# Side-chain edits in a minibinder for a PhoU domain-containing protein

The target is a bacterial PhoU domain-containing protein: MNGRARIGFPGTRRGVPRRPFAPPHPPRNEGSGPARTATMPITPAQFGSDLRDIRAELVRQGHAITDMASKVFEAVYQRDTATAREIVTRDDAIDQADVEIERRSVDLLVRASRETCALDPKAIRSILTAVKVNNELERIADATTEVAEKVIRLGDRTTPFPKTLQVMTNSVIGIIRDVVRAFDTSDASLAGAVLASEGAVLNFNDLIVRDAEQRVADGRMTVDVAFELHGIAAMAVTMADHCTNIAEQVIYETTGQIVRHTQGKWVQLPNP

The starting design is a 75-residue minibinder: HSHSGGGSGDDEEDAELLHDDALLLRDLQEFLPPVIKSYKKTKSKKYKAEFKDAINAAKRLIAHAIMMMEEIAAR

Structure prediction before any mutation:
Amino acid sequence: MNGRARIGFPGTRRGVPRRPFAPPHPPRNEGSGPARTATMPITPAQFGSDLRDIRAELVRQGHAITDMASKVFEAVYQRDTATAREIVTRDDAIDQADVEIERRSVDLLVRASRETCALDPKAIRSILTAVKVNNELERIADATTEVAEKVIRLGDRTTPFPKTLQVMTNSVIGIIRDVVRAFDTSDASLAGAVLASEGAVLNFNDLIVRDAEQRVADGRMTVDVAFELHGIAAMAVTMADHCTNIAEQVIYETTGQIVRHTQGKWVQLPNP
Amino acid sequence: HSHSGGGSGDDEEDAELLHDDALLLRDLQEFLPPVIKSYKKTKSKKYKAEFKDAINAAKRLIAHAIMMMEEIAAR
């Protein structure tokens, strides 16, 4: 699963005209038994139902990852290595859902592409959005597992961490929750709030780095504990960054606007 | 039934259609490179077939988006 490329494959020469999916075939001719069979094209209703199911699985996955992140940061504060070990082994269920969502998304893309009827480009983009969001969720889950591994390495050491770490990690849990909700409800305004929240997470990371340096200099923290603290804060930043990538996709899908962040700043790119 | 020949309603509709197809083309063009890389790297026969199917699907949709944009430009 880790290191596996998520999606993509090579093509054909056939042009495709712009049209909605073909309507269902009329009832069969009553003159005799069926003389012909027809392969039904994927209908807009079938496509919409399948896409809705994929999106519902993504939302459930997002909730599972939010709970995982909440549990792992609690394990950091409690130095709870038993919970951290559970989180590392539980990641298999999240990996399985990730694989299944990807497979269903690609299968829907393939089925839609095989029809000769016109395709709605917004509908196809929604499949590609689902694939991108699934990738970002998997990266958040990986970062959560890395935090759990750091808790295990800390072992029974009880050196207190800066209180700003808890403020940072609570903010990240809120950002993950908000971006999952923004995706679920197609809420571009809430997605914009997620983008705006990244700057605060970066500021907390800077404060934690400076505080850790001071504590090492004063003999209040060993270098190896400071190394794990820095790593935990870096994974929290990584989680927030992936959430901003999801928020960009929500805004793009909802409004058609392309938004890019660079070093905590957001620019709206011109439409193509 | 709208008519070509410079009506502002037709021009606005054509611009929206071009925009929709341009966005789809952009998304498909971003989708392909990582999947082609994975197709070339995988040793699993199952994953190789799945990657090939998605690449073929994306290329069909790219060809469709280009054709639709060319059709609008010819109006």

The site lies mostly on the target's helices, where Leu109, Val110, Pro121, Ile124 and Leu128 offer a nonpolar surface alongside Arg125, Lys132 and Tyr252. The binder lays two helices against it. All structures and outcomes here are computed rather than measured, and reflect how a structure prediction model judges each interface. Each variant is made from, and compared with, the best design so far, called the parent.

1. What does Leu23Pro + Ala63Ser do to recognition of the target? Predicted recognition suffers badly. In the parent, Leu23 of the first helix rests against target Arg125, Tyr252 and Pro272, and its backbone hydrogen-bonds to Tyr252; binder Ala63 has no consistent partner. The variant cannot be placed reliably. Proline probably distorts the helix, though the two edits are not tested apart.

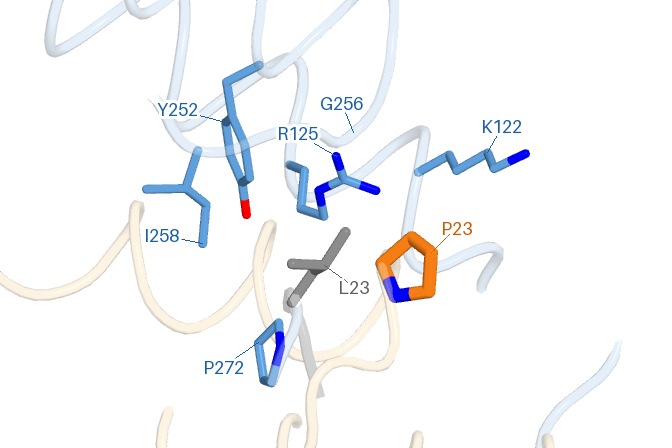
Leu23Pro, overlaid on the parent's pose near target Arg125, Tyr252 and Pro272, with the old side chain gray, the new one orange and target residues blue. Here and below, any dashes link polar atoms that lie close in one sampled model; the text goes by what most predictions agree on, which may be fewer bonds.

2. Could His19Ser + Leu28Ile weaken the interaction? Yes, it is predicted to. Binder His19 touches target Asn271, and binder Leu28 meets target Leu128; after the edits, the binding position is uncertain. Serine has less reach, and isoleucine branches closer to the backbone, so either could loosen the fit.

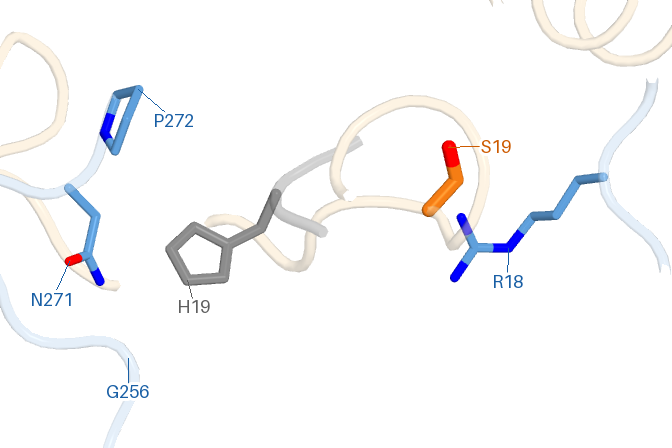
His19Ser, overlaid on the parent's pose near target Gly256, Asn271 and Pro272.

3. How does predicted affinity change with Leu32Tyr? It falls. Binder Leu32, in the first helix, makes no regular contact with the target, and the variant has no dependable pose. The contacts leave this unexplained, although a larger ring might disturb the binder's own packing.

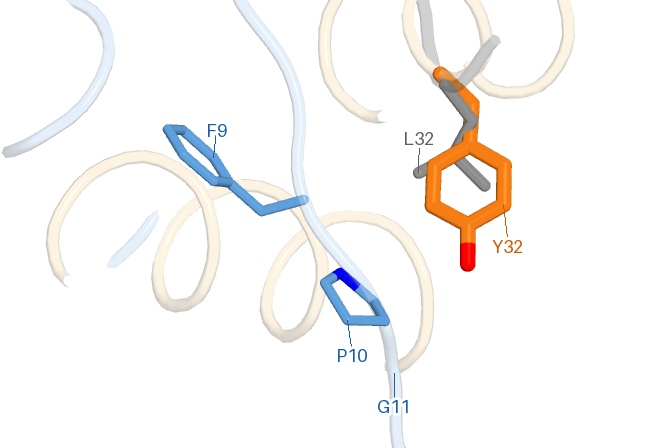
Leu32Tyr, overlaid on the parent's pose near target Phe9, Pro10 and Gly11.

4. Should we consider Leu28Ala + Ala63Leu a downgrade from the parent? Yes, a predicted downgrade. No convincing arrangement of the complex emerges. Alanine is probably too short to preserve binder Leu28's contact with target Leu128, but the added bulk at binder position 63, previously clear of the target, may also matter.

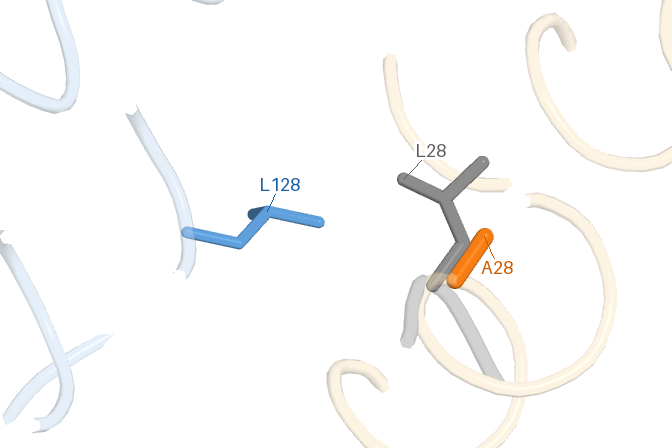
Leu28Ala, overlaid on the parent's pose beside target Leu128.

5. How well does the binder recognise the target after Ala57His? Much less well, the model predicts. Binder Ala57, on the second helix, sits against target Val110, whereas the histidine variant has no trustworthy placement. A polar ring plausibly crowds a space suited to a methyl group.

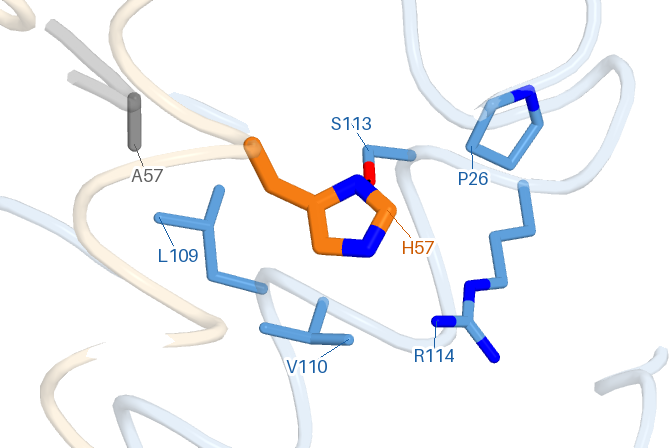
Ala57His among target Leu109, Val110, Ser113 and Arg114.

6. Could Leu18Tyr weaken the interaction? Unlikely; it is predicted to strengthen it greatly. Neither side chain at this first-helix position consistently touches the target here. The binder shifts, and its Arg60 stops packing against target Ser113, so the contacts offer no clear reason for the gain. Leu18Tyr is carried forward in the new parent.

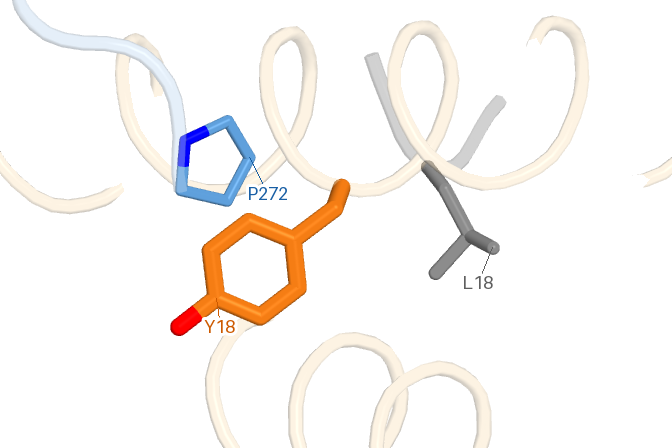
Leu18Tyr, shown with target Pro272.

7. What happens to predicted affinity with Asp27His? It falls sharply. Binder Asp27 forms salt bridges with target Arg125 and Lys132 and a hydrogen bond to target Tyr252. In a different pose, histidine lies against target Arg125, Leu128 and Tyr252 but makes none of those bonds. This positively charged patch appears to need a negative partner.

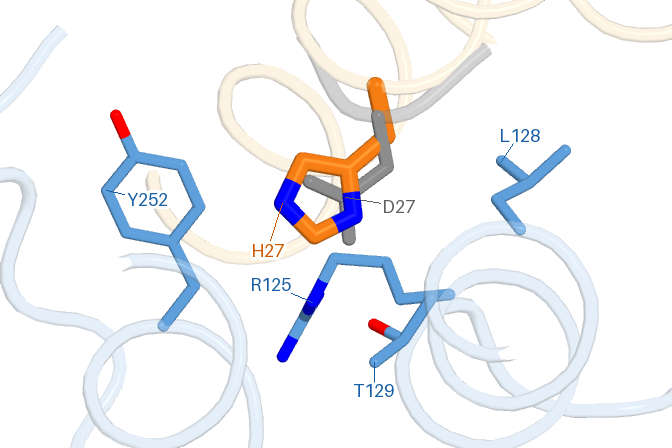
Asp27His near target Arg125, Leu128 and Tyr252, with the parent overlaid on the variant's pose.

8. Is His19Tyr + Arg60Gln a step down from the parent? Yes, a large one in the prediction. Binder His19 only grazes target Gly256, while tyrosine hydrogen-bonds to that residue's backbone and to target Asn271. Glutamine, however, gives up binder Arg60's hydrogen bond to target Ser113, along with its like-charge approach to target Arg114. The shifted binder gains contact with target Val106 and Val131 but loses Thr116. New contacts evidently do not guarantee improvement, and neither edit can be blamed alone.

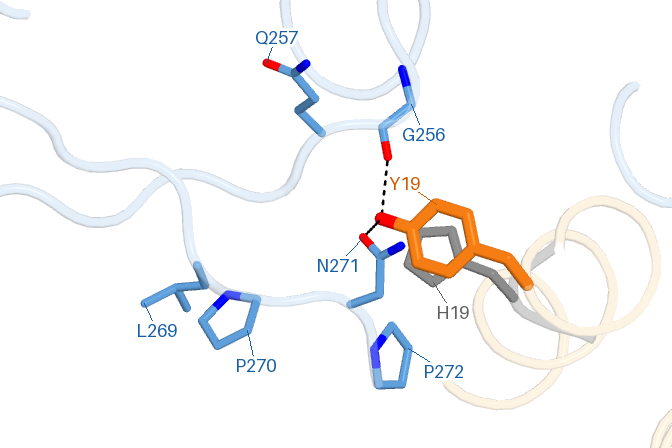
His19Tyr among target Gly256, Asn271 and Pro272.

9. What effect does His19Thr have on recognition? Predicted recognition suffers. Threonine loses the light touch on target Gly256. As the binder shifts, its Val35 meets target Phe9, but its His64 leaves target Thr116 and its Lys46 nears the similarly charged target Arg103. These changes, or threonine's poorer fit to a helix, may account for the decline.

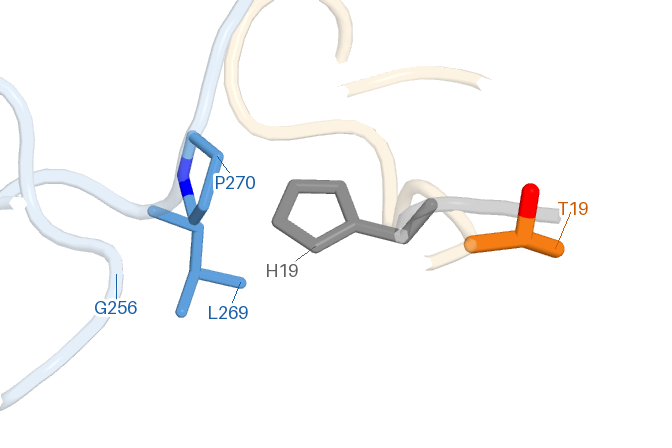
His19Thr near target Gly256, Leu269 and Pro270.

10. Could Tyr47Leu + Phe51Leu weaken the interaction? Unlikely; it is expected to stay similar. The pose moves, but neither second-helix position holds a lasting target contact before or after. The rings seem dispensable in this arrangement, and the parent is retained.

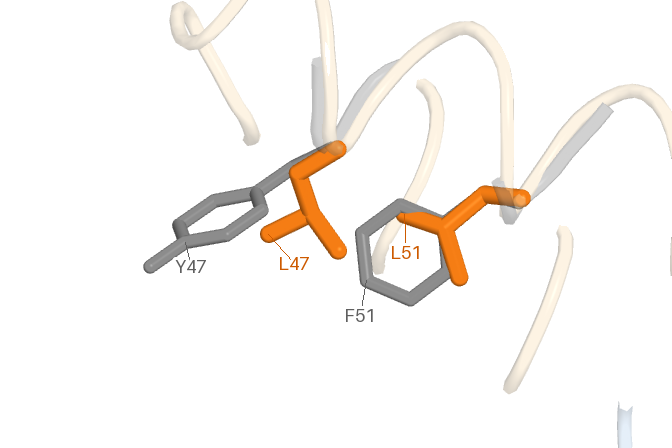
Tyr47Leu + Phe51Leu, with the parent overlaid on the variant's pose and no target residue near enough to draw.

11. Where does Leu28Tyr + Lys46His take predicted affinity? Steeply down. Binder Leu28 meets target Leu128, binder Lys46 has no regular partner, and the variant cannot be positioned with confidence. Tyrosine may be too large for that nonpolar contact. Isoleucine, alanine and tyrosine at position 28 all accompany losses, suggesting a preference for leucine, although each comes with a second edit.

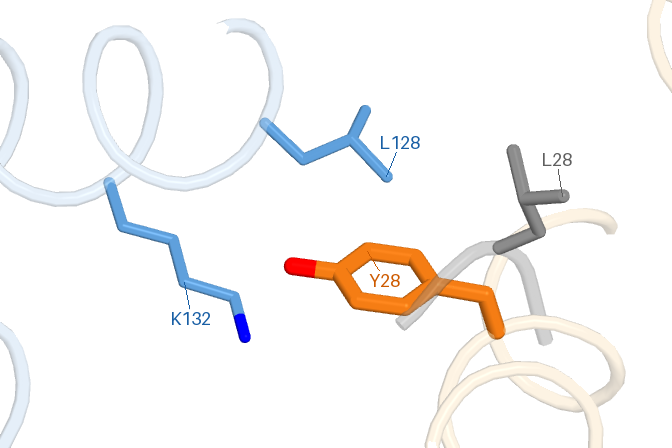
Leu28Tyr, overlaid on the parent's pose near target Leu128 and Lys132.

12. Should Ser38Ala + Ser44Asp count as a downgrade? No, it is a large predicted upgrade. Neither serine engages the target steadily. In the shifted pose, binder Ala38 nestles against target Ala5 and Ile7, while Asp44, in the binder's connecting loop, brushes target Asn2 and Gly3. Binder Pro34 and Phe51 gain target Ile7 and Arg4 respectively, and binder Thr42 hydrogen-bonds to the backbone of target Ala5. Alanine's nonpolar, helix-favoring character may help seat the target's N-terminal stretch, but the credit belongs to the pair. Both edits are carried forward.

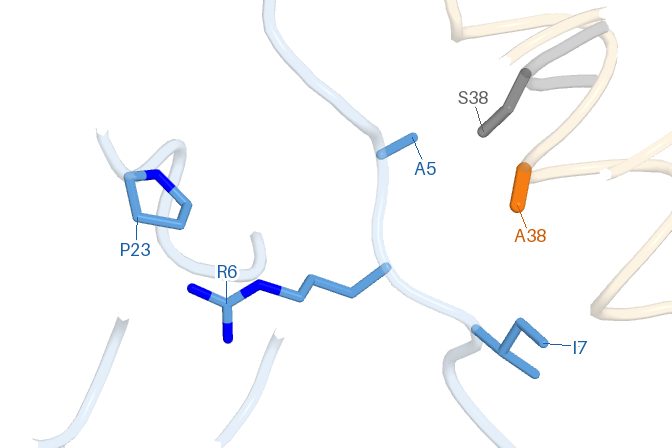
Ser38Ala beside target Ala5, Arg6 and Ile7.

13. How does recognition respond to Phe31Met + Pro34Tyr? It suffers severely in the model. Binder Phe31 spans target Ile7, Leu109 and Leu128, and binder Pro34 lies against target Ile7 and Phe9. After a shift, methionine merely skims target Val131 and tyrosine finds no consistent partner. The pair probably dismantles packing that links the target's N-terminal stretch and helices to the binder.

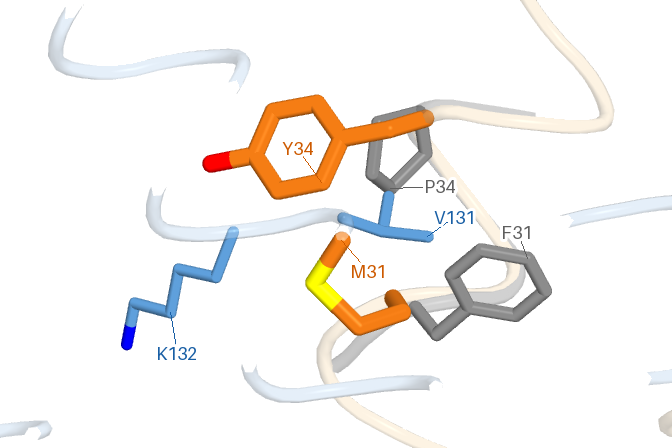
Phe31Met + Pro34Tyr near target Val131 and Lys132, with the parent overlaid on the variant's pose.

14. Could Leu24Lys + Glu30Phe weaken the interaction? Yes, it is predicted to weaken it greatly. Binder Leu24 fits against target Pro121, Ile124 and Arg125, and binder Glu30 forms a salt bridge with target Lys132. The variant has no reliable pose. Either edit could be responsible: lysine brings positive charge to a largely nonpolar spot beside an arginine, and phenylalanine cannot make the salt bridge.

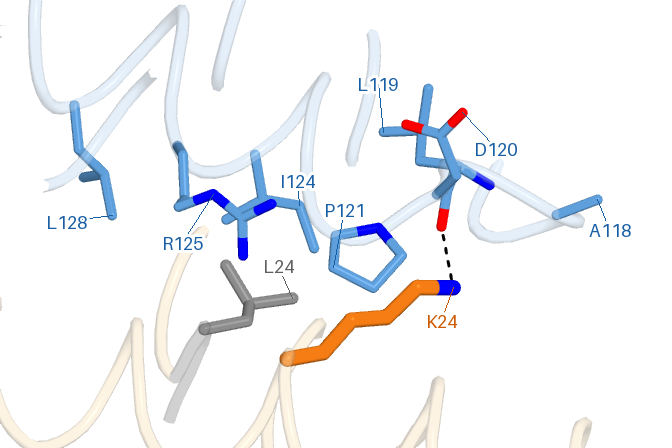
Leu24Lys among target Pro121, Ile124, Arg125 and Leu128.

15. What change in predicted affinity follows Thr42Ile? It drops. Thr42, in the binder's loop, hydrogen-bonds to the backbone of target Ala5; isoleucine has no hydroxyl and keeps no regular contact. Binder Pro34 and Ala38 also lose target Ile7, and binder Phe51 loses target Arg4, though contacts appear at target Leu109 and Ile124. The hydrogen bond seems to help pin the N-terminal stretch in place.

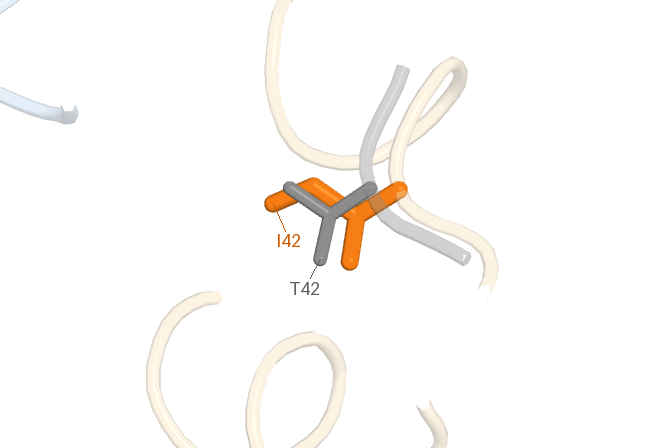
Thr42Ile, with the parent overlaid on the variant's pose and no target residue near enough to draw.

16. Is Asp21Tyr + Lys52Leu a downgrade from the parent? No, a predicted upgrade. Binder Asp21 scarcely reaches target Pro121, whereas tyrosine rests against it, as aromatic rings often do with proline. Binder position 52 has no steady target partner either way, while binder Ala54 and Leu61 pick up target Val106 and Ile124 respectively. The ring is a plausible contributor, but its effect is not isolated. Both edits are kept.

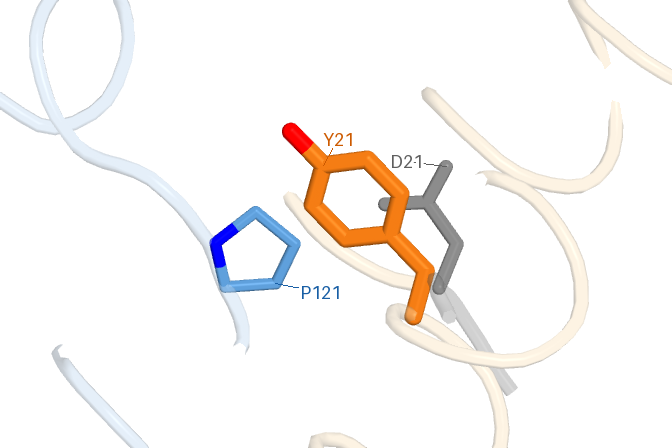
Asp21Tyr beside target Pro121.

The best design overall carries Leu18Tyr + Asp21Tyr + Ser38Ala + Ser44Asp + Lys52Leu. Its interface is modelled with confidence, and it is predicted to bind far better than the start.

Its sequence is: HSHSGGGSGDDEEDAELYHDYALLLRDLQEFLPPVIKAYKKTKDKKYKAEFLDAINAAKRLIAHAIMMMEEIAAR

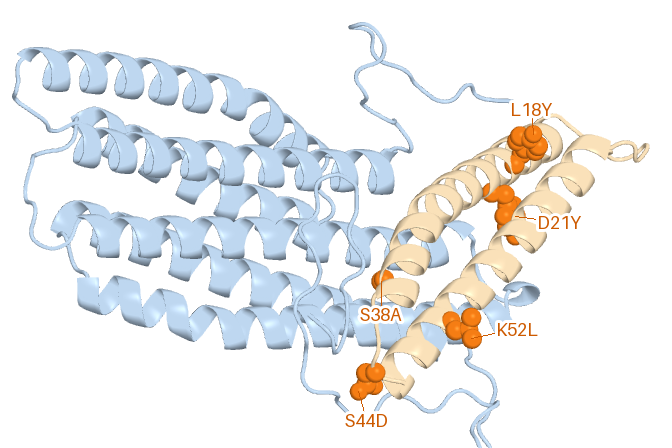
The whole final complex, with the target pale blue, the binder pale orange and side chains that differ from the start as orange spheres.

What, then, does this target want from a binder? On the first helix, the predictions favor leucines at 23, 24 and 28 and phenylalanine at 31 for nonpolar packing, with acidic Asp27 and Glu30 facing target Arg125 and Lys132. Among these, only Asp27 is tested alone. On the second helix, they favor a small residue at 57 against target Val110, while binder Arg60 hydrogen-bonds to target Ser113 and binder Leu61 covers target Leu109 and Ile124.

They also favor holding the target's N-terminal stretch, using the binder's compact Pro34 and Ala38, a hydroxyl at 42, and Asp44, whose backbone bonds to target Gly3 in the final model. In that model, binder Tyr18 and Tyr21 meet target Pro272 and Pro121 respectively, and binder Tyr47 and Phe51 both reach target Arg4, so these last two may no longer be dispensable.

The predictions argue against removing the charge at binder position 27, or placing histidine at 57, threonine at 19, tyrosine at 32 or isoleucine at 42. Less directly, the paired edits warn against putting proline, charge or a differently shaped side chain in place of the leucines that carry the interface.